Shaping a minibinder against a blue copper domain protein

The starting design is a 75-residue minibinder whose first two helices, and the loop after them, lie against a blue (type 1) copper domain-containing protein from a Candidatus Manganitrophaceae bacterium. Every structure and binding effect here is a model's prediction, not an experimental finding.

Target sequence: MTYLEKRFKKPQMIIGLLACVAFSSCDLFPDPQSTKISIQPDSTYLEDAAFSPNPTIVHFGGTVVWKNNDKVIHSIVGDAKSGVCAFKSDEINQGRTYKKTFLKRTTCNYYCGVHGKTMRGKIIVR

Starting binder: MSEEDIELNVQFALRLVAKTGSFDEAMKRYRRILAGGTVDGEDEDAFAGVPLNAEQREMYEAARRRMEAIRAALQ

Predicted starting complex, target first:
Amino acid sequence: MTYLEKRFKKPQMIIGLLACVAFSSCDLFPDPQSTKISIQPDSTYLEDAAFSPNPTIVHFGGTVVWKNNDKVIHSIVGDAKSGVCAFKSDEINQGRTYKKTFLKRTTCNYYCGVHGKTMRGKIIVR
Amino acid sequence: MSEEDIELNVQFALRLVAKTGSFDEAMKRYRRILAGGTVDGEDEDAFAGVPLNAEQREMYEAARRRMEAIRAALQ
């Protein structure tokens, strides 16, 4: 008996999983909502107010969209050396965006890679 | 790496199967999202060659093994 046979002891559970992934009937898996963060106008020295909302709460699997509403270039850098919080965007020109989908429940601090920690934010993934 | 986190990632990858109609395409997109991409897949080429770090690879392999078992059960 394989590990999988022990874990999925009844055909009814396997049949239920198969029905869920059927193309036309998989409405048990709705797409997660996206959450927008504004990089605020004149934000270079606004510290915890540079990114709005802050903190930002998202659910697992959700996508965060940072939009640069300031006139100068910014970037988004996660304040971690490794793991899910070690993200880093390219430079974000005025009116452009950076997106990230979060696949781990955690809390990530971040800052602007252009201006440093005079611009700080926090993502809470639950 | 908790069992609950693996289950959440498997459920997310199953949503990608539903979107794409393909286990192979879903797993490619899932890997790219782990590497920094997004669910819509418009940036797939930008993340196709980005290596996974150790934590990302561990989650990817755990999710992949379960996805292969589910795929096999669909025979």

On the binder's first helix, L8, N9 and F12 cover the target's F60, G61 and L103, while E4 and D5 form salt bridges with its R105. The second helix brings Y30, I33 and L34 against the target's L103, and the following loop runs past target K99 and T101. Each new design is compared with the working design, the best so far. Swaps always name binder residues.

E4Y and L8F change the first helix, where E4 pairs with target R105 and L8 rests on target F60 and R105. Is this variant predicted to be the better binder? No, it is predicted to be far worse. F8 keeps the leucine's partners, but Y4 only grazes R105, the binder shifts, and its D5 and K19 lose their salt bridges too. Lost charge pairing and added bulk may both contribute.

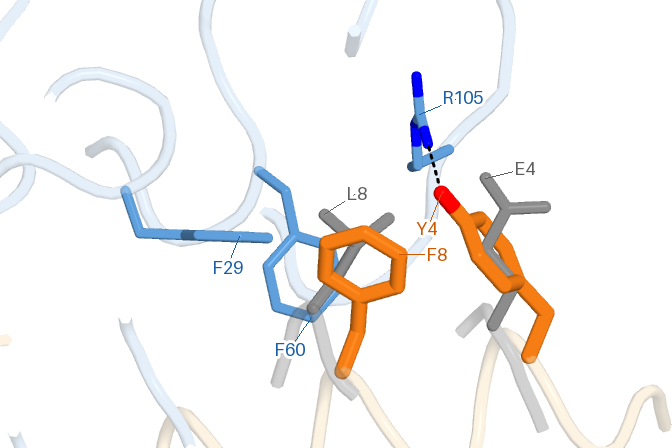
L8F and E4Y beside target F29, F60 and R105, with old side chains gray, new ones orange and target residues blue. Each close-up shows one of several predicted models, with close polar atoms joined by dashes; the text goes by what most predictions agree on, which may be fewer bonds.

V39M and E44P lie in the loop. V39 makes a backbone hydrogen bond to target T101, and E44 has no lasting contact. Do these swaps weaken the predicted interaction? No, it tightens, and this becomes the working design. M39 only brushes target D31 and T101, and P44 stays clear. However, the binder resettles, bringing its N53, E55 and M59 to target G83, K104 and V84 respectively. Proline restricts the backbone, so a reshaped loop could be responsible, though neither swap can be credited alone.

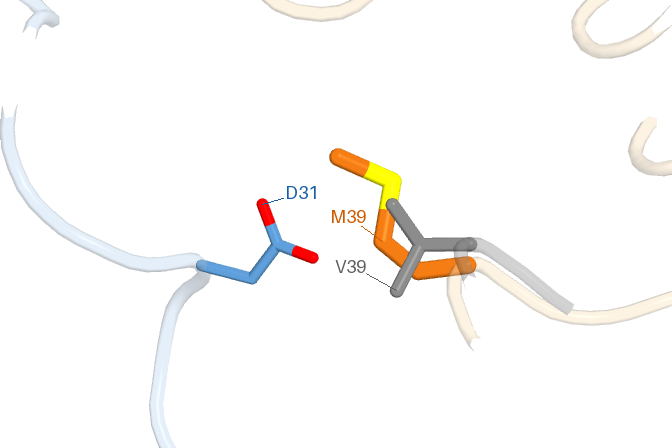
V39M near target D31, with the old binder overlaid on the new pose.

G36Q replaces a loop glycine that skims target K99, and D40W an aspartate that now has no steady partner. What verdict would you give them? Unfavourable; predicted binding goes down. W40 lies against K99 and Q36 finds no partner, while the binder moves and its N53 and E55 lose hydrogen bonds to the target's backbone at G83 and V84. The new contact apparently does not repay those losses.

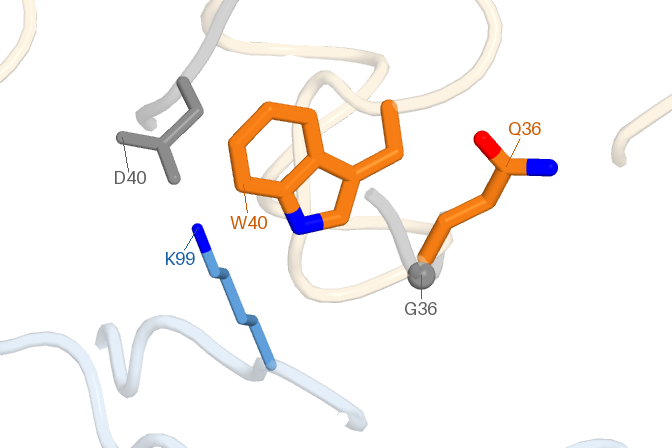
D40W and G36Q near target K99, with the old binder overlaid on the new pose.

E4R reverses the charge paired with target R105, and Q11H alters a first-helix residue with no regular contact. Is this variant predicted to bind better? No, worse. R4 puts positive charge beside R105, H11 remains unengaged, and the hydrogen bonds to target G83 and V84 disappear. Repulsion may contribute, although lost contacts elsewhere could matter as much.

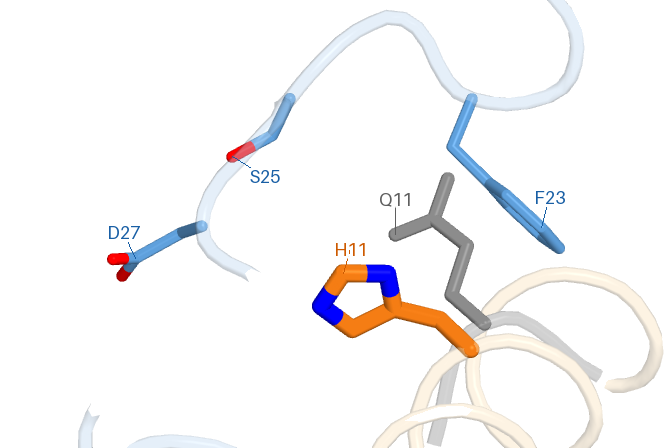
Q11H with target F23, S25 and D27.

N9Y changes a residue that touches target F60 and hydrogen-bonds to the backbone of target L103. I33R changes one resting on target T101 and L103. Do they weaken the modelled interaction? Yes, severely. No reliable placement emerges, so there are no new contacts to read. A large ring and a charged side chain may fit poorly around this closely covered leucine.

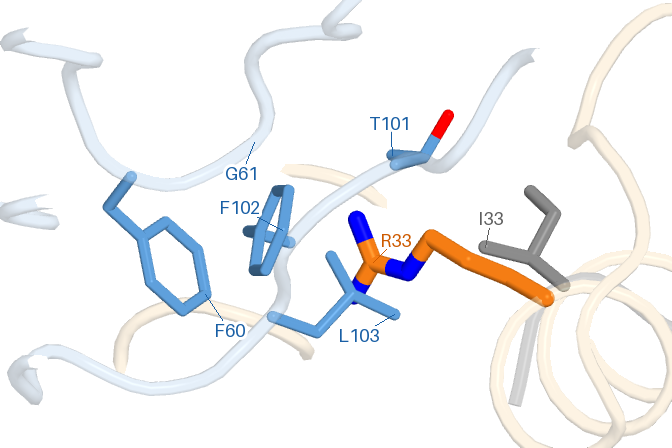
I33R with target F60, G61, T101, F102 and L103, the variant overlaid on the earlier design's pose.

E3D shortens a first-helix residue now without a partner, and N9I replaces the asparagine lying against target F60 and bonded to L103. What is your verdict? Neutral; predicted binding is about flat. D3 stays free, and I9 keeps F60 but cannot make the side-chain hydrogen bond. That bond seems dispensable here, perhaps because the binder's E7 gains a salt bridge to target R7 and its Q11 and L14 reach target F29.

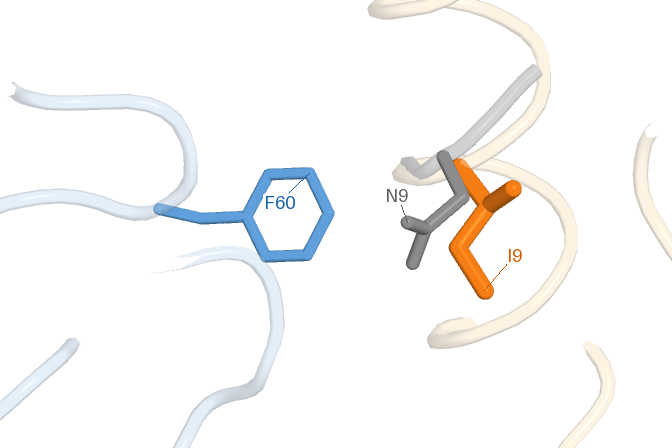
N9I beside target F60, with the old binder overlaid on the new pose.

M39A trims the methionine brushing target D31 and T101, while Y60V changes a third-helix residue with no sustained target contact. Is this the better predicted binder? No, it comes out worse. The pose moves, A39 makes a backbone hydrogen bond to T101, and V60 remains off the interface. These contacts do not explain the decline.

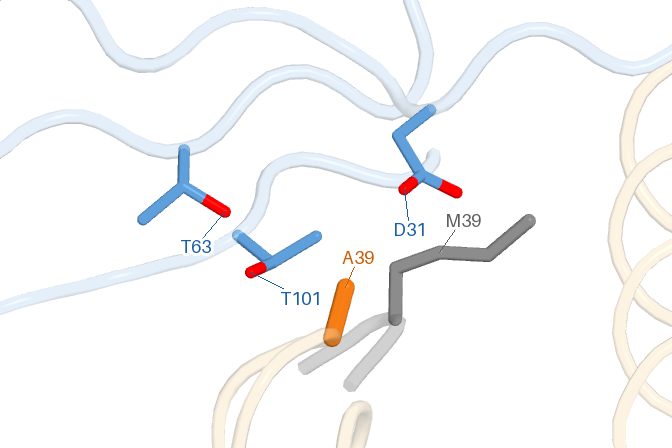
M39A with target D31, T63 and T101.

Q11Y enlarges the unengaged glutamine, and N53L replaces a loop residue hydrogen-bonded to the backbone of target G83. Do they weaken the computed interaction? Yes, they do. Y11 reaches target F8, M13 and L17, but L53 hardly meets G83, and the shifted binder's M59 leaves target V84 and L103. The nonpolar contacts gained on one side seem not to cover the losses on the other.

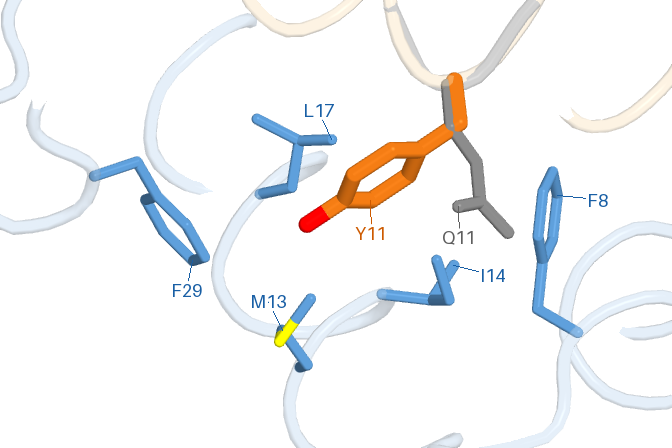
Q11Y among target F8, M13, I14, L17 and F29, with the old binder overlaid on the new pose.

E4Q and R15Q neutralize first-helix residues that, in the working design, pair with target R105 and D27 respectively. What verdict would you give? Unfavourable; expected binding falls. Q4 still hydrogen-bonds to R105, but Q15 merely skims target F29, and contacts with target G83, V84 and K104 are lost as the binder moves. Giving up both charge pairs together is a plausible cause.

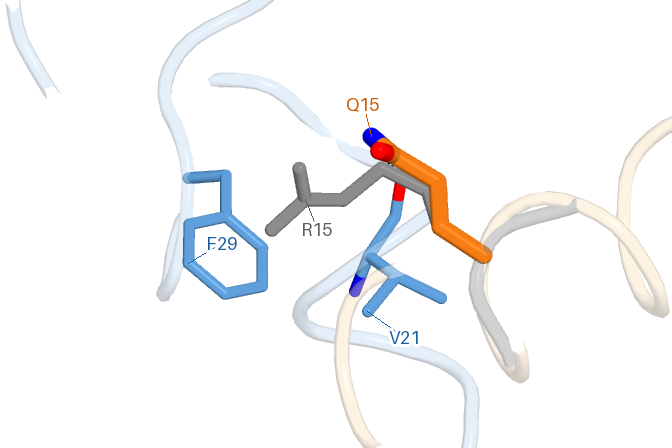
R15Q near target V21 and F29, with the old binder overlaid on the new pose.

M39A again removes the methionine near target D31 and T101, now with G49N at a loop position that has no steady contact. Is this variant predicted to be better? No, it is comparable. The pose shifts, A39 again bonds through its backbone to T101, and N49 finds no partner. Methionine therefore seems to add little at this stage. The earlier decline may owe more to Y60V, perhaps through the binder's own packing.

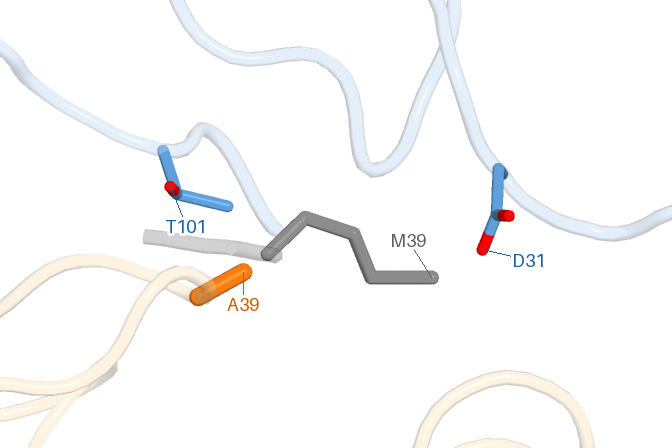
M39A with target D31 and T101.

N9M revisits the asparagine at target F60 and L103. E55V replaces a third-helix glutamate that touches target G83, hydrogen-bonds to the backbone of V84 and forms a salt bridge with K104. Do they weaken the predicted interaction? Yes, greatly. M9 retains only F60, and V55 only G83. Lost polar bonds are suspects, but N9I shed its bond without evident cost. Shape may also count, since valine is short and a poor helix former.

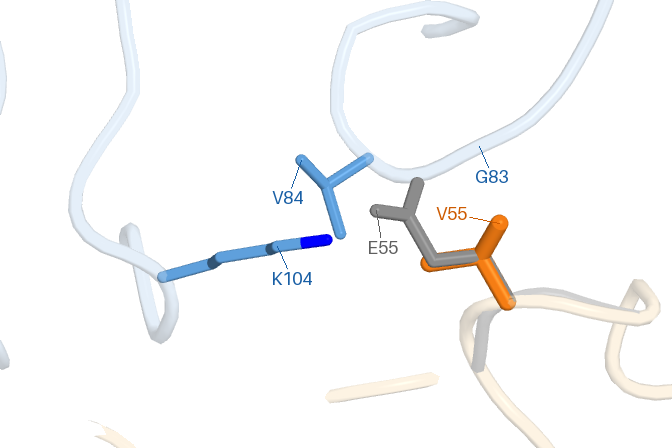
E55V with target G83, V84 and K104, the old binder overlaid on the new pose.

E4K and E55L replace the glutamates paired with target R105 and K104 respectively. What verdict would you give this design? Neutral; modelled binding hardly changes. K4 still lies along R105, L55 reaches target G83 and K104, and the binder's D5 picks up a salt bridge with K104. That substitute pairing and leucine's greater reach than valine may compensate. Neither glutamate appears indispensable, so charge alone probably does not explain the earlier declines.

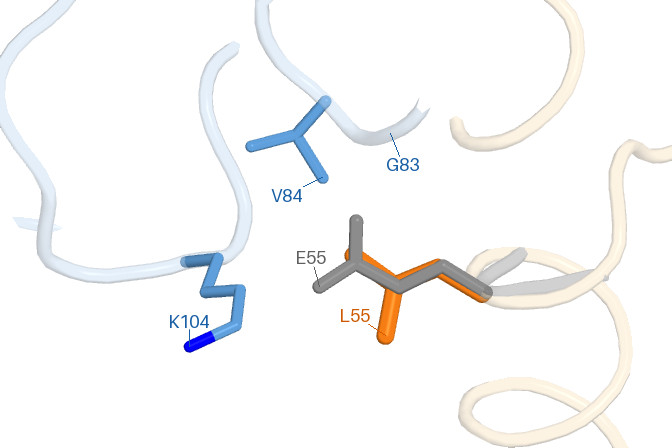
E55L with target G83, V84 and K104, the old binder overlaid on the new pose.

Q11E adds a charge at the unengaged first-helix position, and T38I changes a loop threonine resting on target K99. Is this variant predicted to be the better binder? Yes, and it becomes the working design. In the adjusted pose, E11 touches target M13, while I38 lies against K99 and pairs with it backbone to backbone. The binder's G37 also gains a backbone hydrogen bond to target Y98. Isoleucine favours extended backbones and may help the loop align with this strand, though Q11E could share the credit.

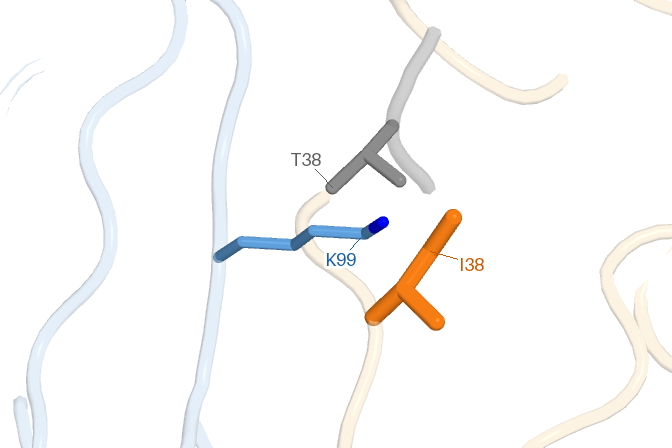
T38I beside target K99, with the old binder overlaid on the new pose.

E11Y replaces the glutamate against target M13, and F23Y adds a hydroxyl to a second-helix residue that just reaches target V21. Do they weaken the expected interaction? Yes, drastically, and the binder has no dependable pose. Tyrosine at position 11 also appeared in an earlier weaker design, so bulk there is suspect, but the added hydroxyl might instead disturb the binder's fold.

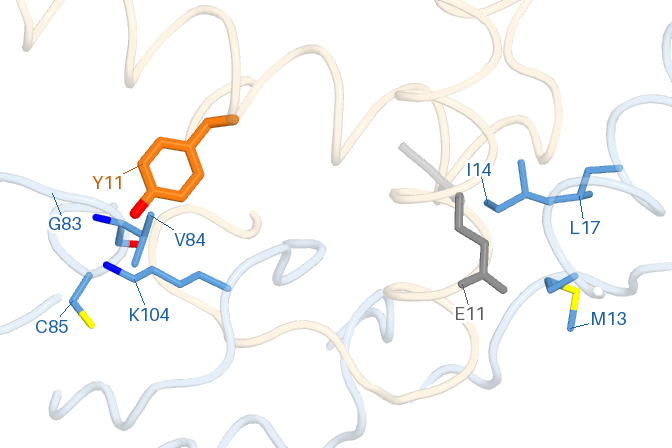
E11Y with target M13, I14, L17, G83, V84, C85 and K104, the variant overlaid on the earlier design's pose.

M39K and D40S alter the loop in its new seat. M39 now nestles among target S89, D90, I92 and Y98, while D40 forms a salt bridge with target R96 and pairs with the backbone of T97. What is your verdict? Strongly unfavourable; predicted binding drops a long way. K39 gains a salt bridge to D90 but leaves the other neighbours. S40 keeps the backbone pairing without the charge, and the binder's G37 releases target Y98. The new charge pair seems a poor exchange for the methionine's fit and the aspartate's attraction.

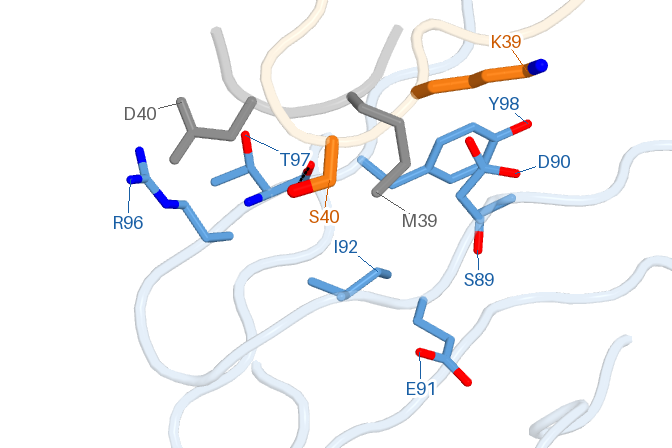
M39K and D40S with target S89, D90, E91, I92, R96, T97 and Y98.

E11Q restores glutamine where the binder meets target M13, and I33Y enlarges the residue on target T101 and L103. Is this variant predicted to bind better? No, worse. Q11 only grazes target F29, Y33 keeps T101 but loses L103, and contacts with target F8 and V84 slip. As with I33R, a larger side chain may sit badly here, though the reversal at position 11 could also cost something.

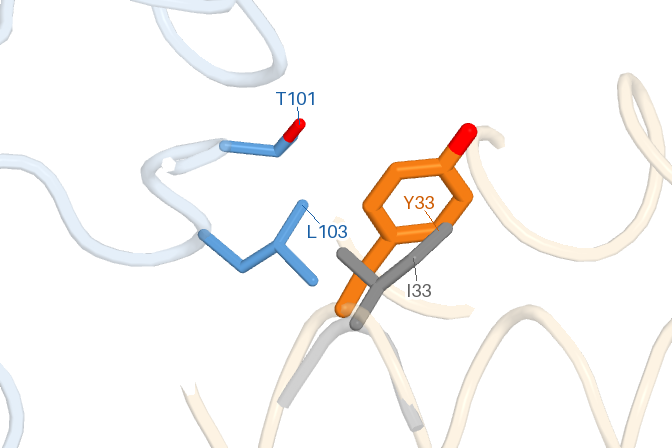
I33Y beside target T101 and L103.

I38D changes the residue paired with target K99, and M39I the one seated by target I92 and Y98. Do they weaken the modelled interaction? Yes, they weaken it. D38 scarcely meets K99 despite their opposite charges, and I39 only brushes target T63 and T101. The binder's G37 loses target Y98, and its D40 trades target R96 for K99, coming close to the like-charged D31. The loop appears to have slipped out of alignment with the strand.

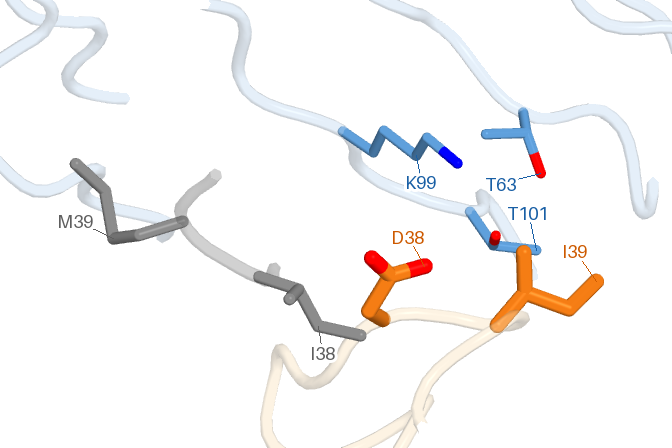
M39I and I38D near target T63, K99 and T101, with the old binder overlaid on the new pose.

The best design overall carries V39M, E44P, Q11E and T38I. It is predicted to bind far better than the start, with a confidently modelled interface.

Final binder: MSEEDIELNVEFALRLVAKTGSFDEAMKRYRRILAGGIMDGEDPDAFAGVPLNAEQREMYEAARRRMEAIRAALQ

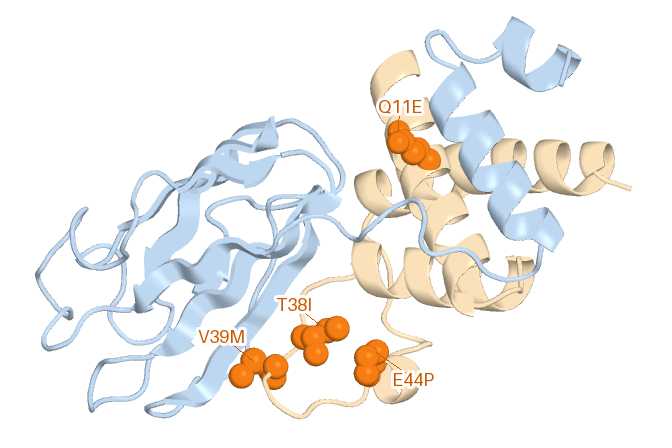
The whole final complex, with the target pale blue, the binder pale orange and side chains that differ from the start as orange spheres.

Against this target, the predictions favour a close, largely nonpolar cover over its F60, T101 and L103, supplied by the binder's L8, F12, Y30, I33 and L34. Asparagine or isoleucine suits binder position 9. They also favour a loop paired with the target's T97 to K99 strand, with isoleucine at binder position 38, methionine at 39 reaching target I92 and Y98, and aspartate at 40 facing target R96.

Around this core, the favoured design keeps acidic residues near target K104 and R105, though their arrangement can vary. It also has binder N53 at target G83 and E11 at target M13. The predictions argue against larger side chains at binder positions 8, 9 and 33, rings at 11, and charges at 38 or 39, with the caution that each was tried alongside another swap. Above all, they favour keeping the whole interface seated over gaining an attractive local contact.